Student: The target is bacterial phosphinothricin N-acetyltransferase: MSITIQNAKEVDLPQLLAIYAPYVEKTAISFEYQAPNLQEFSQRWQSISQTYPYLVAKQDDHILGYAYASPFHPREAYQWLAEITIYLAPHAQGKGIGRLLYQNLGTCLKAQGIVTVLACIATTEHPDDYLTNKSLDFHKHLGFKEIGHFKKSGYKFGHWYDMKWLEKDLAKKSDQPQPIKKFRESKLFQGL

The starting minibinder is: DSEMDRLIRKALAAGQRVAADGGSDANYDDFEAALQEAEDYIRENGTPEQLEDFYVQLRANRQ

Computed backbone of the complex, before any changes:
Amino acid sequence: MSITIQNAKEVDLPQLLAIYAPYVEKTAISFEYQAPNLQEFSQRWQSISQTYPYLVAKQDDHILGYAYASPFHPREAYQWLAEITIYLAPHAQGKGIGRLLYQNLGTCLKAQGIVTVLACIATTEHPDDYLTNKSLDFHKHLGFKEIGHFKKSGYKFGHWYDMKWLEKDLAKKSDQPQPIKKFRESKLFQGL
Amino acid sequence: DSEMDRLIRKALAAGQRVAADGGSDANYDDFEAALQEAEDYIRENGTPEQLEDFYVQLRANRQ
Repeated sequence: MSITIQNAKEVDLPQLLAIYAPYVEKTAISFEYQAPNLQEFSQRWQSISQTYPYLVAKQDDHILGYAYASPFHPREAYQWLAEITIYLAPHAQGKGIGRLLYQNLGTCLKAQGIVTVLACIATTEHPDDYLTNKSLDFHKHLGFKEIGHFKKSGYKFGHWYDMKWLEKDLAKKSDQPQPIKKFRESKLFQGL
Repeated sequence: DSEMDRLIRKALAAGQRVAADGGSDANYDDFEAALQEAEDYIRENGTPEQLEDFYVQLRANRQ
């Protein structure tokens, strides 16, 4: 069966939380200390989905991973930049699914008028049981460039971890950009 | 505009090759190049609506 990319729906959220919770509980990839419950996770999804794409990769009824965008910063001057986030089920890693999700997310964001995406990635000079640099390497492989390194910026599991900001341009920055369009109002939303 | 149609078809075909082989890096690189070429042309010679329609076609083509 082929893998499809779809808008996340409410029925998907239990599987998305099942993918996300281990990243919180067992890794420093997420700097959250406690995984949200389903109600809290749903509220986050609803809030993000008002304006930004929130995509899932499915094979049959199994969700292999998800990716979404959120504002880089609340001030209106930043509206053409978005932060993006991705989580894959463990068995889906290393199979090109992350690239498929990000390519589709990028298309949705370009259709909204977003010109640059940013990823905020926990990193470490000393890989341990909780964190490796696999996410950093994945993003660099997809053409993201490191633009900032915040040493010892997150504390979890008794360790200080670093944070890196990576950036990828999606489109030229116009001299007169049009205001971004809500993804929910786009033609692309209707067909997912 | 015949050049716009040609570039769109080229990008759609490249996207189909990515889907057919499970997403090899070589086919993704080709797709990204064809995509950029079509986007640049539409931005210079077309309308925002034509660009959005192109993205709708791309997504439908991957299903």

Tutor: All structures and binding outcomes here are computed predictions, not measurements.

Student: What is the verdict on the binder mutations Y28→V and Y55→N: tighter, looser or the same?

Tutor: Much looser, by prediction. In the parent, meaning the best design so far, Y28 lies against target R99 and Q103 and hydrogen-bonds to the backbone of L100. Binder Y55 rests on target T107, K110, A111 and L188. The variant has no reliable modelled placement, probably because the smaller side chains cannot cover these surfaces, though either mutation could be responsible.

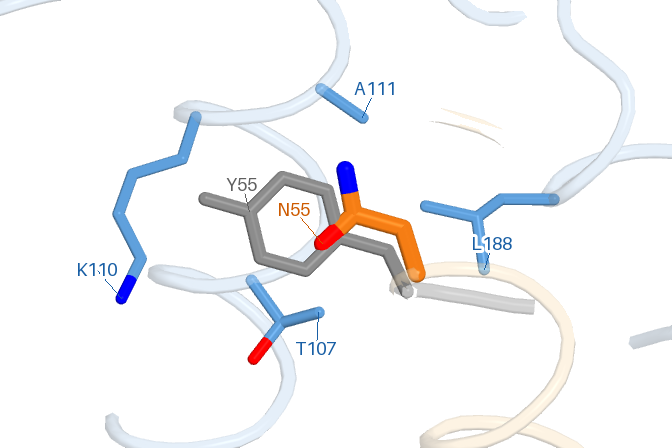
Y55→N is overlaid on the parent's pose, with the old side chain gray, the new one orange, and target T107, K110, A111 and L188 blue. Only one of the repeated predictions is pictured each time, with dashes for its possible hydrogen bonds; the text follows the consensus of the predictions, so the two can differ.

Student: Would R43→V with V56→Q be preferred over the parent?

Tutor: No, the parent is predicted to bind far better. Its R43, in helix 2, touches target A171, while its V56, in helix 3, sits against target K187 and L188. The variant cannot be docked with confidence. Polar glutamine may suit that carbon-rich patch poorly, but its effect is entangled with the loss of arginine.

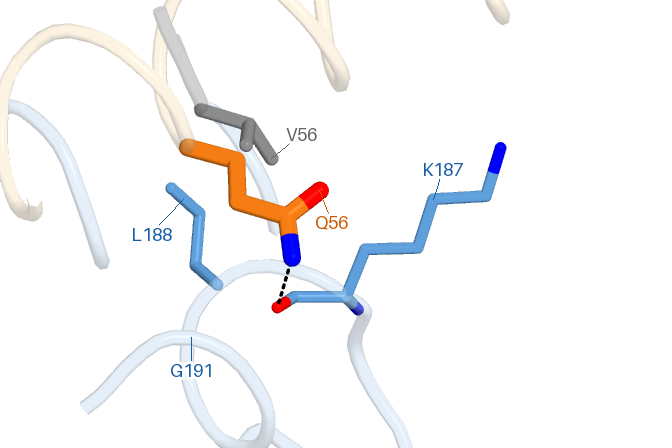
V56→Q appears beside target K187, L188 and G191.

Student: Does Y28→I alone make a stronger binder?

Tutor: No, it is predicted to be weaker, and its binding position is uncertain. Isoleucine is hydrophobic but branched, so the surface around target R99 and Q103 may need the reach and flat face of a ring. The starting design remains the parent.

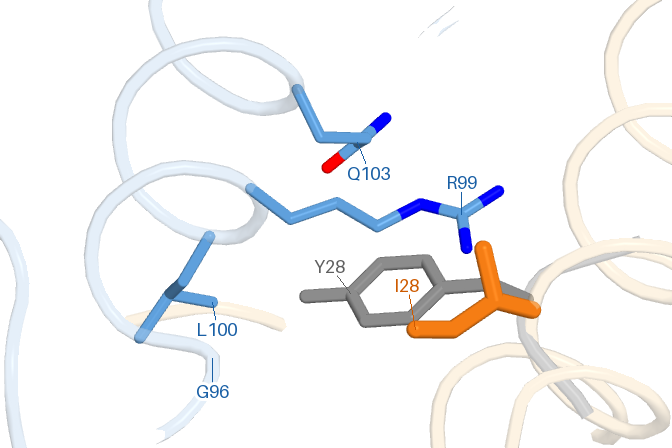
Y28→I is overlaid on the parent's pose near target G96, R99, L100 and Q103.

Student: Are Y28→F and R62→F likely to make the binder stickier?

Tutor: Yes, much stickier in the predictions, and this becomes the parent. Binder F28 lacks tyrosine's hydrogen bond but keeps a ring against target R99 and L100. At the end of helix 3, R62 hydrogen-bonds to target Q103 and T107; F62 instead nestles against target I5, L100 and N104 and forms a backbone-to-backbone hydrogen bond with I5. Burying those hydrophobic side chains plausibly helps, although the gain belongs to the pair.

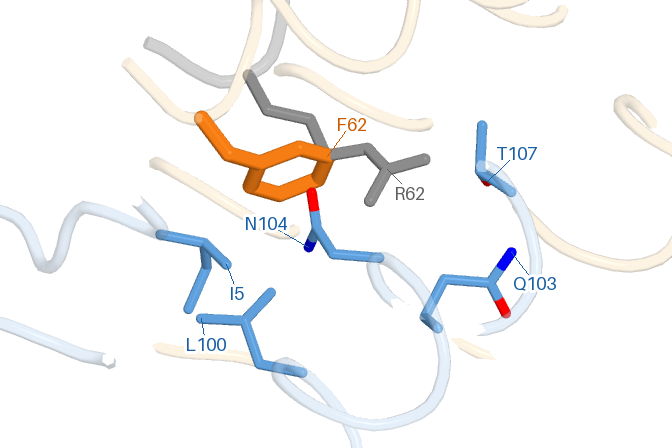
R62→F is shown with target I5, L100, Q103, N104 and T107.

Student: Is binding tighter, looser or the same with E32→Q?

Tutor: Looser, as modelled. Binder E32, in helix 2, forms a salt bridge with target R99, whereas neutral glutamine hydrogen-bonds to target Q103. The binder's G23 backbone gains a hydrogen bond to R99, but its D25, D29 and E39 lose contacts with target H141, R99 and K110, respectively. The charge may help hold the whole helix in place.

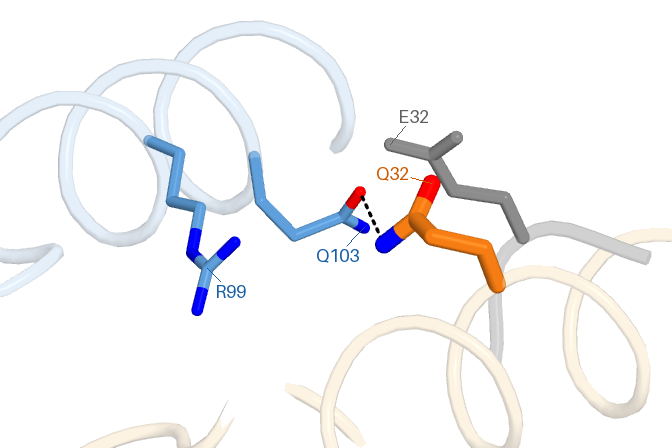
E32→Q appears with target R99 and Q103.

Student: Would F31→L with L35→K engage the target better than the parent?

Tutor: No, the predictions favor the parent. Binder position 31 still touches target Q103. Binder L35 only grazes the target, while K35 hydrogen-bonds to target T107 but brings a positive charge near target K110. The bridge from binder E32 to target R99 also disappears. Repulsion could explain the decline, as could the missing ring.

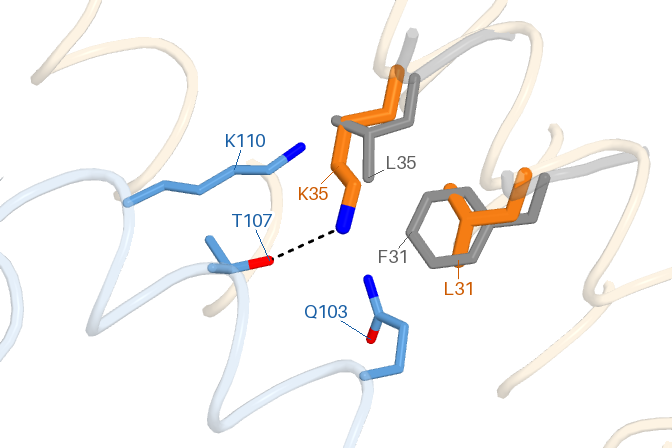
L35→K and F31→L are shown with target Q103, T107 and K110.

Student: Is the Y55→R variant a stronger binder?

Tutor: No, it is expected to be far weaker, and no dependable bound arrangement emerges. The mutation removes the ring covering target T107, K110, A111 and L188. A flexible, positive side chain probably fits that patch badly, especially beside K110.

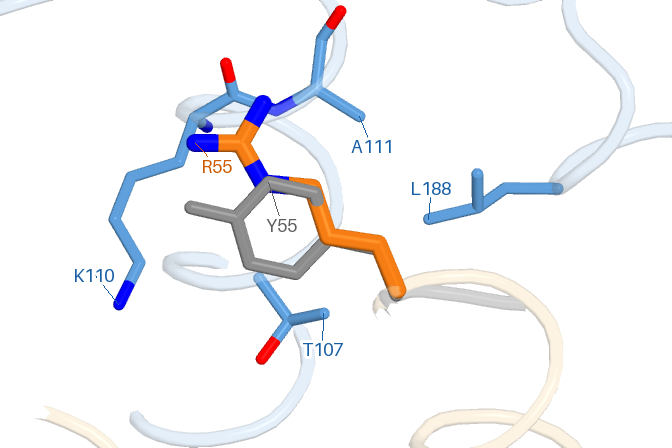
Y55→R is overlaid on the parent's pose beside target T107, K110, A111 and L188.

Student: Should F28→Y with R59→L make it stickier?

Tutor: No, predicted binding is about unchanged, so the parent stays. The ring at binder position 28 keeps target R99 and trades L100 for Q103. In helix 3, R59 hydrogen-bonds to target N7 and touches L188; leucine gives up that bond and contacts target N104, T107, C108, L188 and L192. Binder F62 also stops packing against target I5, so gains and losses may cancel.

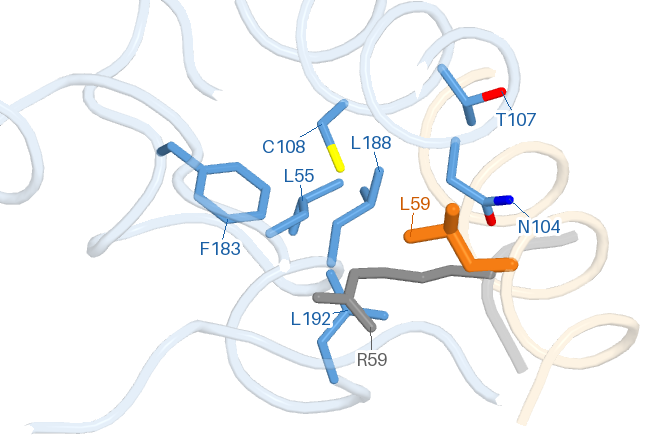
R59→L is shown among target L55, N104, T107, C108, F183, L188 and L192.

Student: What is the verdict on Q63→Y?

Tutor: About the same predicted binding. The binder's last residue exchanges a hydrogen bond to the backbone of target I5 for one to the backbone of L192, and lies against target Q6 and L192. The added contact brings no clear benefit, so glutamine stays.

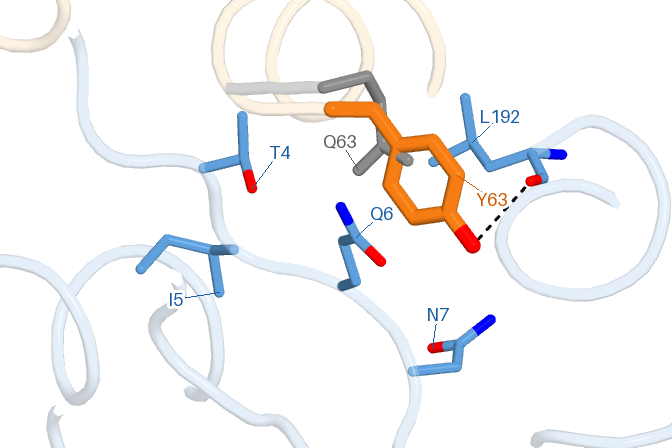
Q63→Y appears near target T4, I5, Q6, N7 and L192.

Student: Would D29→N with Q63→F be preferred?

Tutor: No, the parent is modelled to bind far better. Binder position 29 goes from a salt bridge with target R99 to a hydrogen bond. Binder F63 takes over the target patch of I5, L100 and N104, while binder F62 loses its hold on I5 and N104, including the backbone bond. The rings seem to compete for one site, and the lost charge may add to the cost.

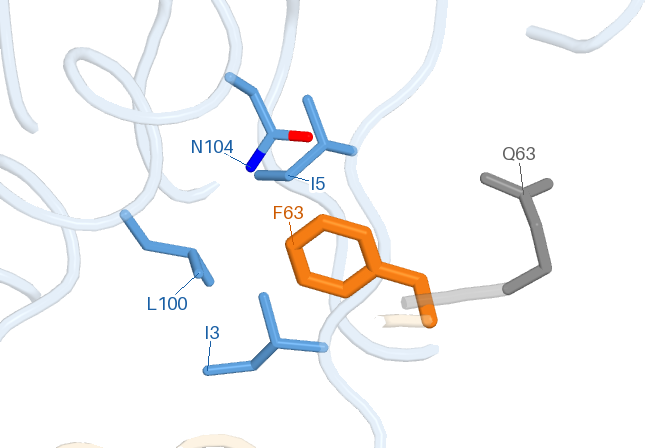
Q63→F is shown near target I3, I5, L100 and N104, with the parent overlaid on the new pose.

Student: Does V56→L give a stronger binder?

Tutor: Yes, it is predicted to be stronger, and it becomes the parent. Leucine keeps valine's contacts with target K187 and L188 and also reaches L192. The slightly longer nonpolar side chain probably fills this hydrophobic space more fully.

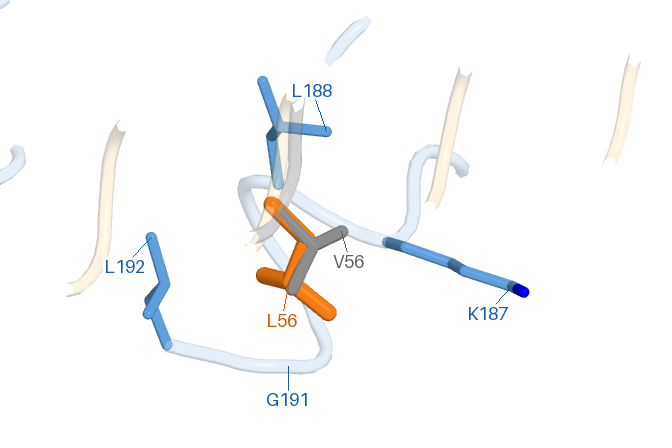
V56→L appears with target K187, L188, G191 and L192.

Student: Are G22→H and A60→I likely to add stickiness?

Tutor: No, the predictions show little change, and neither is kept. Binder loop position 22 still only brushes the target near K95 and G96. Binder A60 hardly reaches the target, whereas I60 meets target L100 and hydrogen-bonds through its backbone to N104. Nearby contacts shift, perhaps offsetting one another: binder R59 gains target G191, for instance, while binder L56 loses target L192.

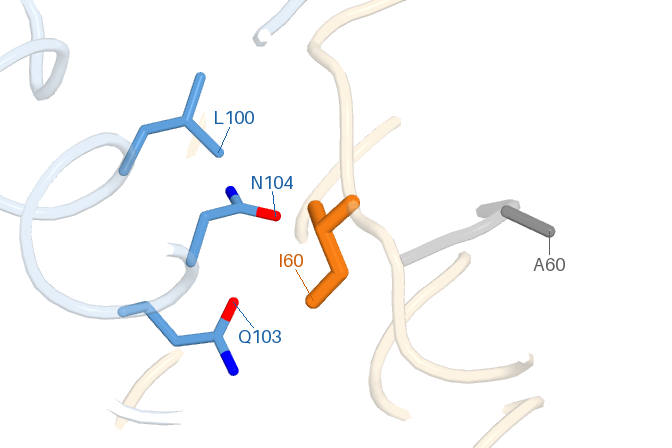
A60→I is shown near target L100, Q103 and N104, with the parent overlaid on the new pose.

Student: Tighter, looser or the same with F28→I and E32→L?

Tutor: Far looser by prediction, with no trustworthy placement on the target. The pair removes both the ring against target R99, L100 and Q103 and a salt bridge to R99. That agrees with earlier rounds, where losing either feature alone hurts.

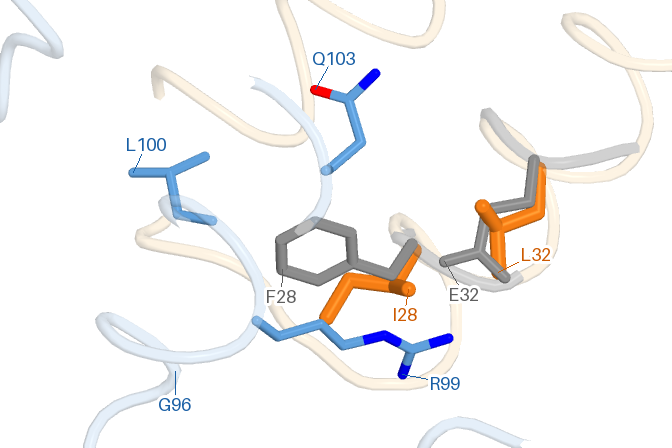
F28→I and E32→L are overlaid on the parent's pose near target G96, R99, L100 and Q103.

Student: Would F28→Y with E52→A be preferred over the parent?

Tutor: No, the parent is expected to bind much better. Binder Y28 keeps the ring's contacts and adds a hydrogen bond to the backbone of target G96. Alanine, however, makes no lasting contact, whereas E52 in helix 3 forms a salt bridge with target K181, rests on K187 and hydrogen-bonds to its backbone. That loss is the likelier cause, though this round does not isolate it.

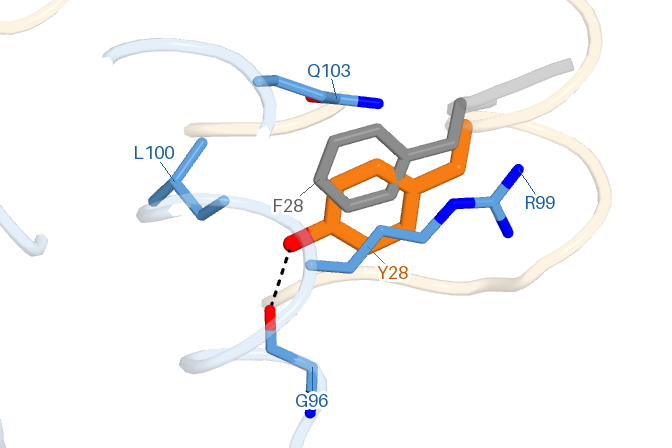
F28→Y appears with target G96, R99, L100 and Q103.

Student: Is the Q63→S variant stronger?

Tutor: No, it is predicted to bind about as well, and the parent stays. Here binder Q63 hydrogen-bonds to the backbone of target I5 and touches L192, while serine scarcely reaches either. Those terminal contacts apparently contribute little.

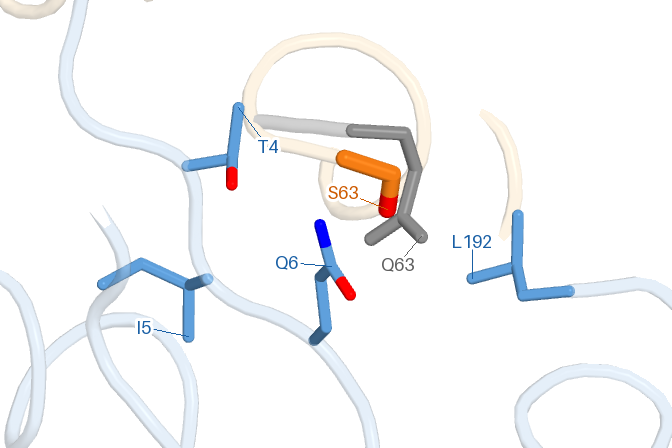
Q63→S is shown near target T4, I5, Q6 and L192.

Student: Is Y55→D likely to make the binder stickier?

Tutor: No, far less sticky, as modelled. Aspartate still touches target T107 and L188 but no longer K110 or A111. Binder E39 stops packing against target K110, and binder E52 loses its bonds to target K181 and K187. A new backbone bond between binder A19 and target I3 does not compensate. Since either charge fares badly at position 55, the broad, uncharged ring is probably what matters.

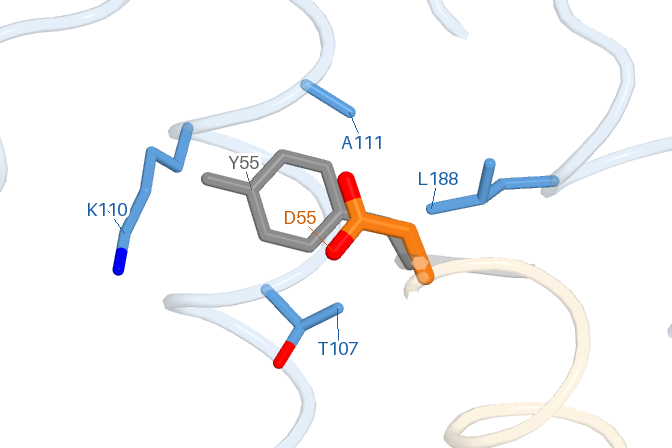
Y55→D appears beside target T107, K110, A111 and L188.

Student: What is the verdict on G22→V with F31→Y?

Tutor: Tighter in the predictions, and both are kept. Binder V22 only skims target I3, K95, G96 and L100, and binder Y31 rests on target Q103 just as phenylalanine does. Binder R59 shifts from target I5 and N104 to hydrogen bonds with N7 and the L188 backbone. These contacts do not clearly explain the gain or assign it to either mutation.

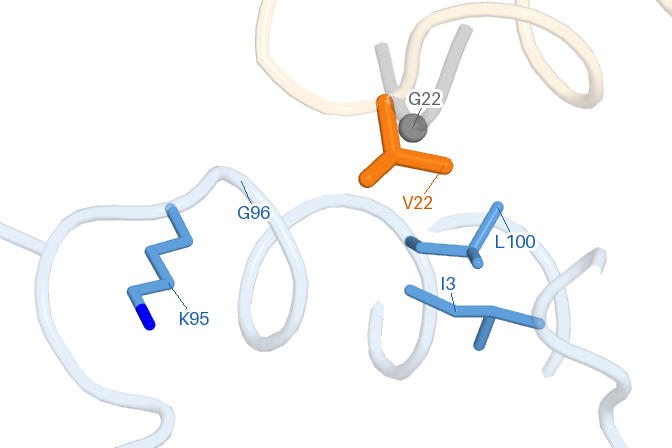
G22→V is shown near target I3, K95, G96 and L100.

Student: Which design is best overall?

Tutor: The one carrying G22→V, Y28→F, F31→Y, V56→L and R62→F, which is predicted to bind far better than the start, with a confidently modelled interface: DSEMDRLIRKALAAGQRVAADVGSDANFDDYEAALQEAEDYIRENGTPEQLEDFYLQLRANFQ

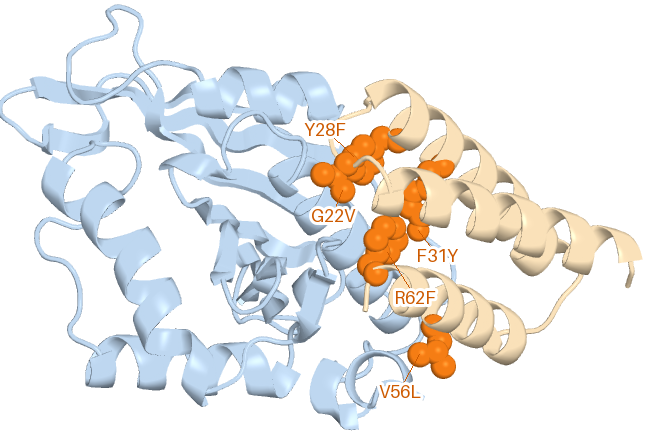
The final complex shows the target in pale blue and the binder in pale orange, with side chains that differ from the start as orange spheres.

Student: What does this target want from a binder?

Tutor: The predictions favor rings and nonpolar side chains along binder helices 2 and 3. Position 28 suits an aromatic ring against target R99 and L100, and position 55 suits tyrosine over target T107, K110, A111 and L188. Leucine at 56 reaches target L188 and L192. Binder F62, against target I5, L100 and N104, is also favored, as are binder V22 and Y31, though each is supported only as part of a pair.

Around this core, the predictions favor acids facing the target's positive charges: binder D25, D29 and E32 around target R99, binder E39 at target K110, and binder E49, E52 and D53 by target K181 and K187. Of these, only E32 is tested alone. Binder position 63 is more forgiving, accepting glutamine, tyrosine or serine.

They argue against removing the rings at 28 and 55 or neutralizing E32. Less directly, they discourage trimming E52, making position 56 polar, placing lysine near target K110, or adding a neighbor that displaces binder F62.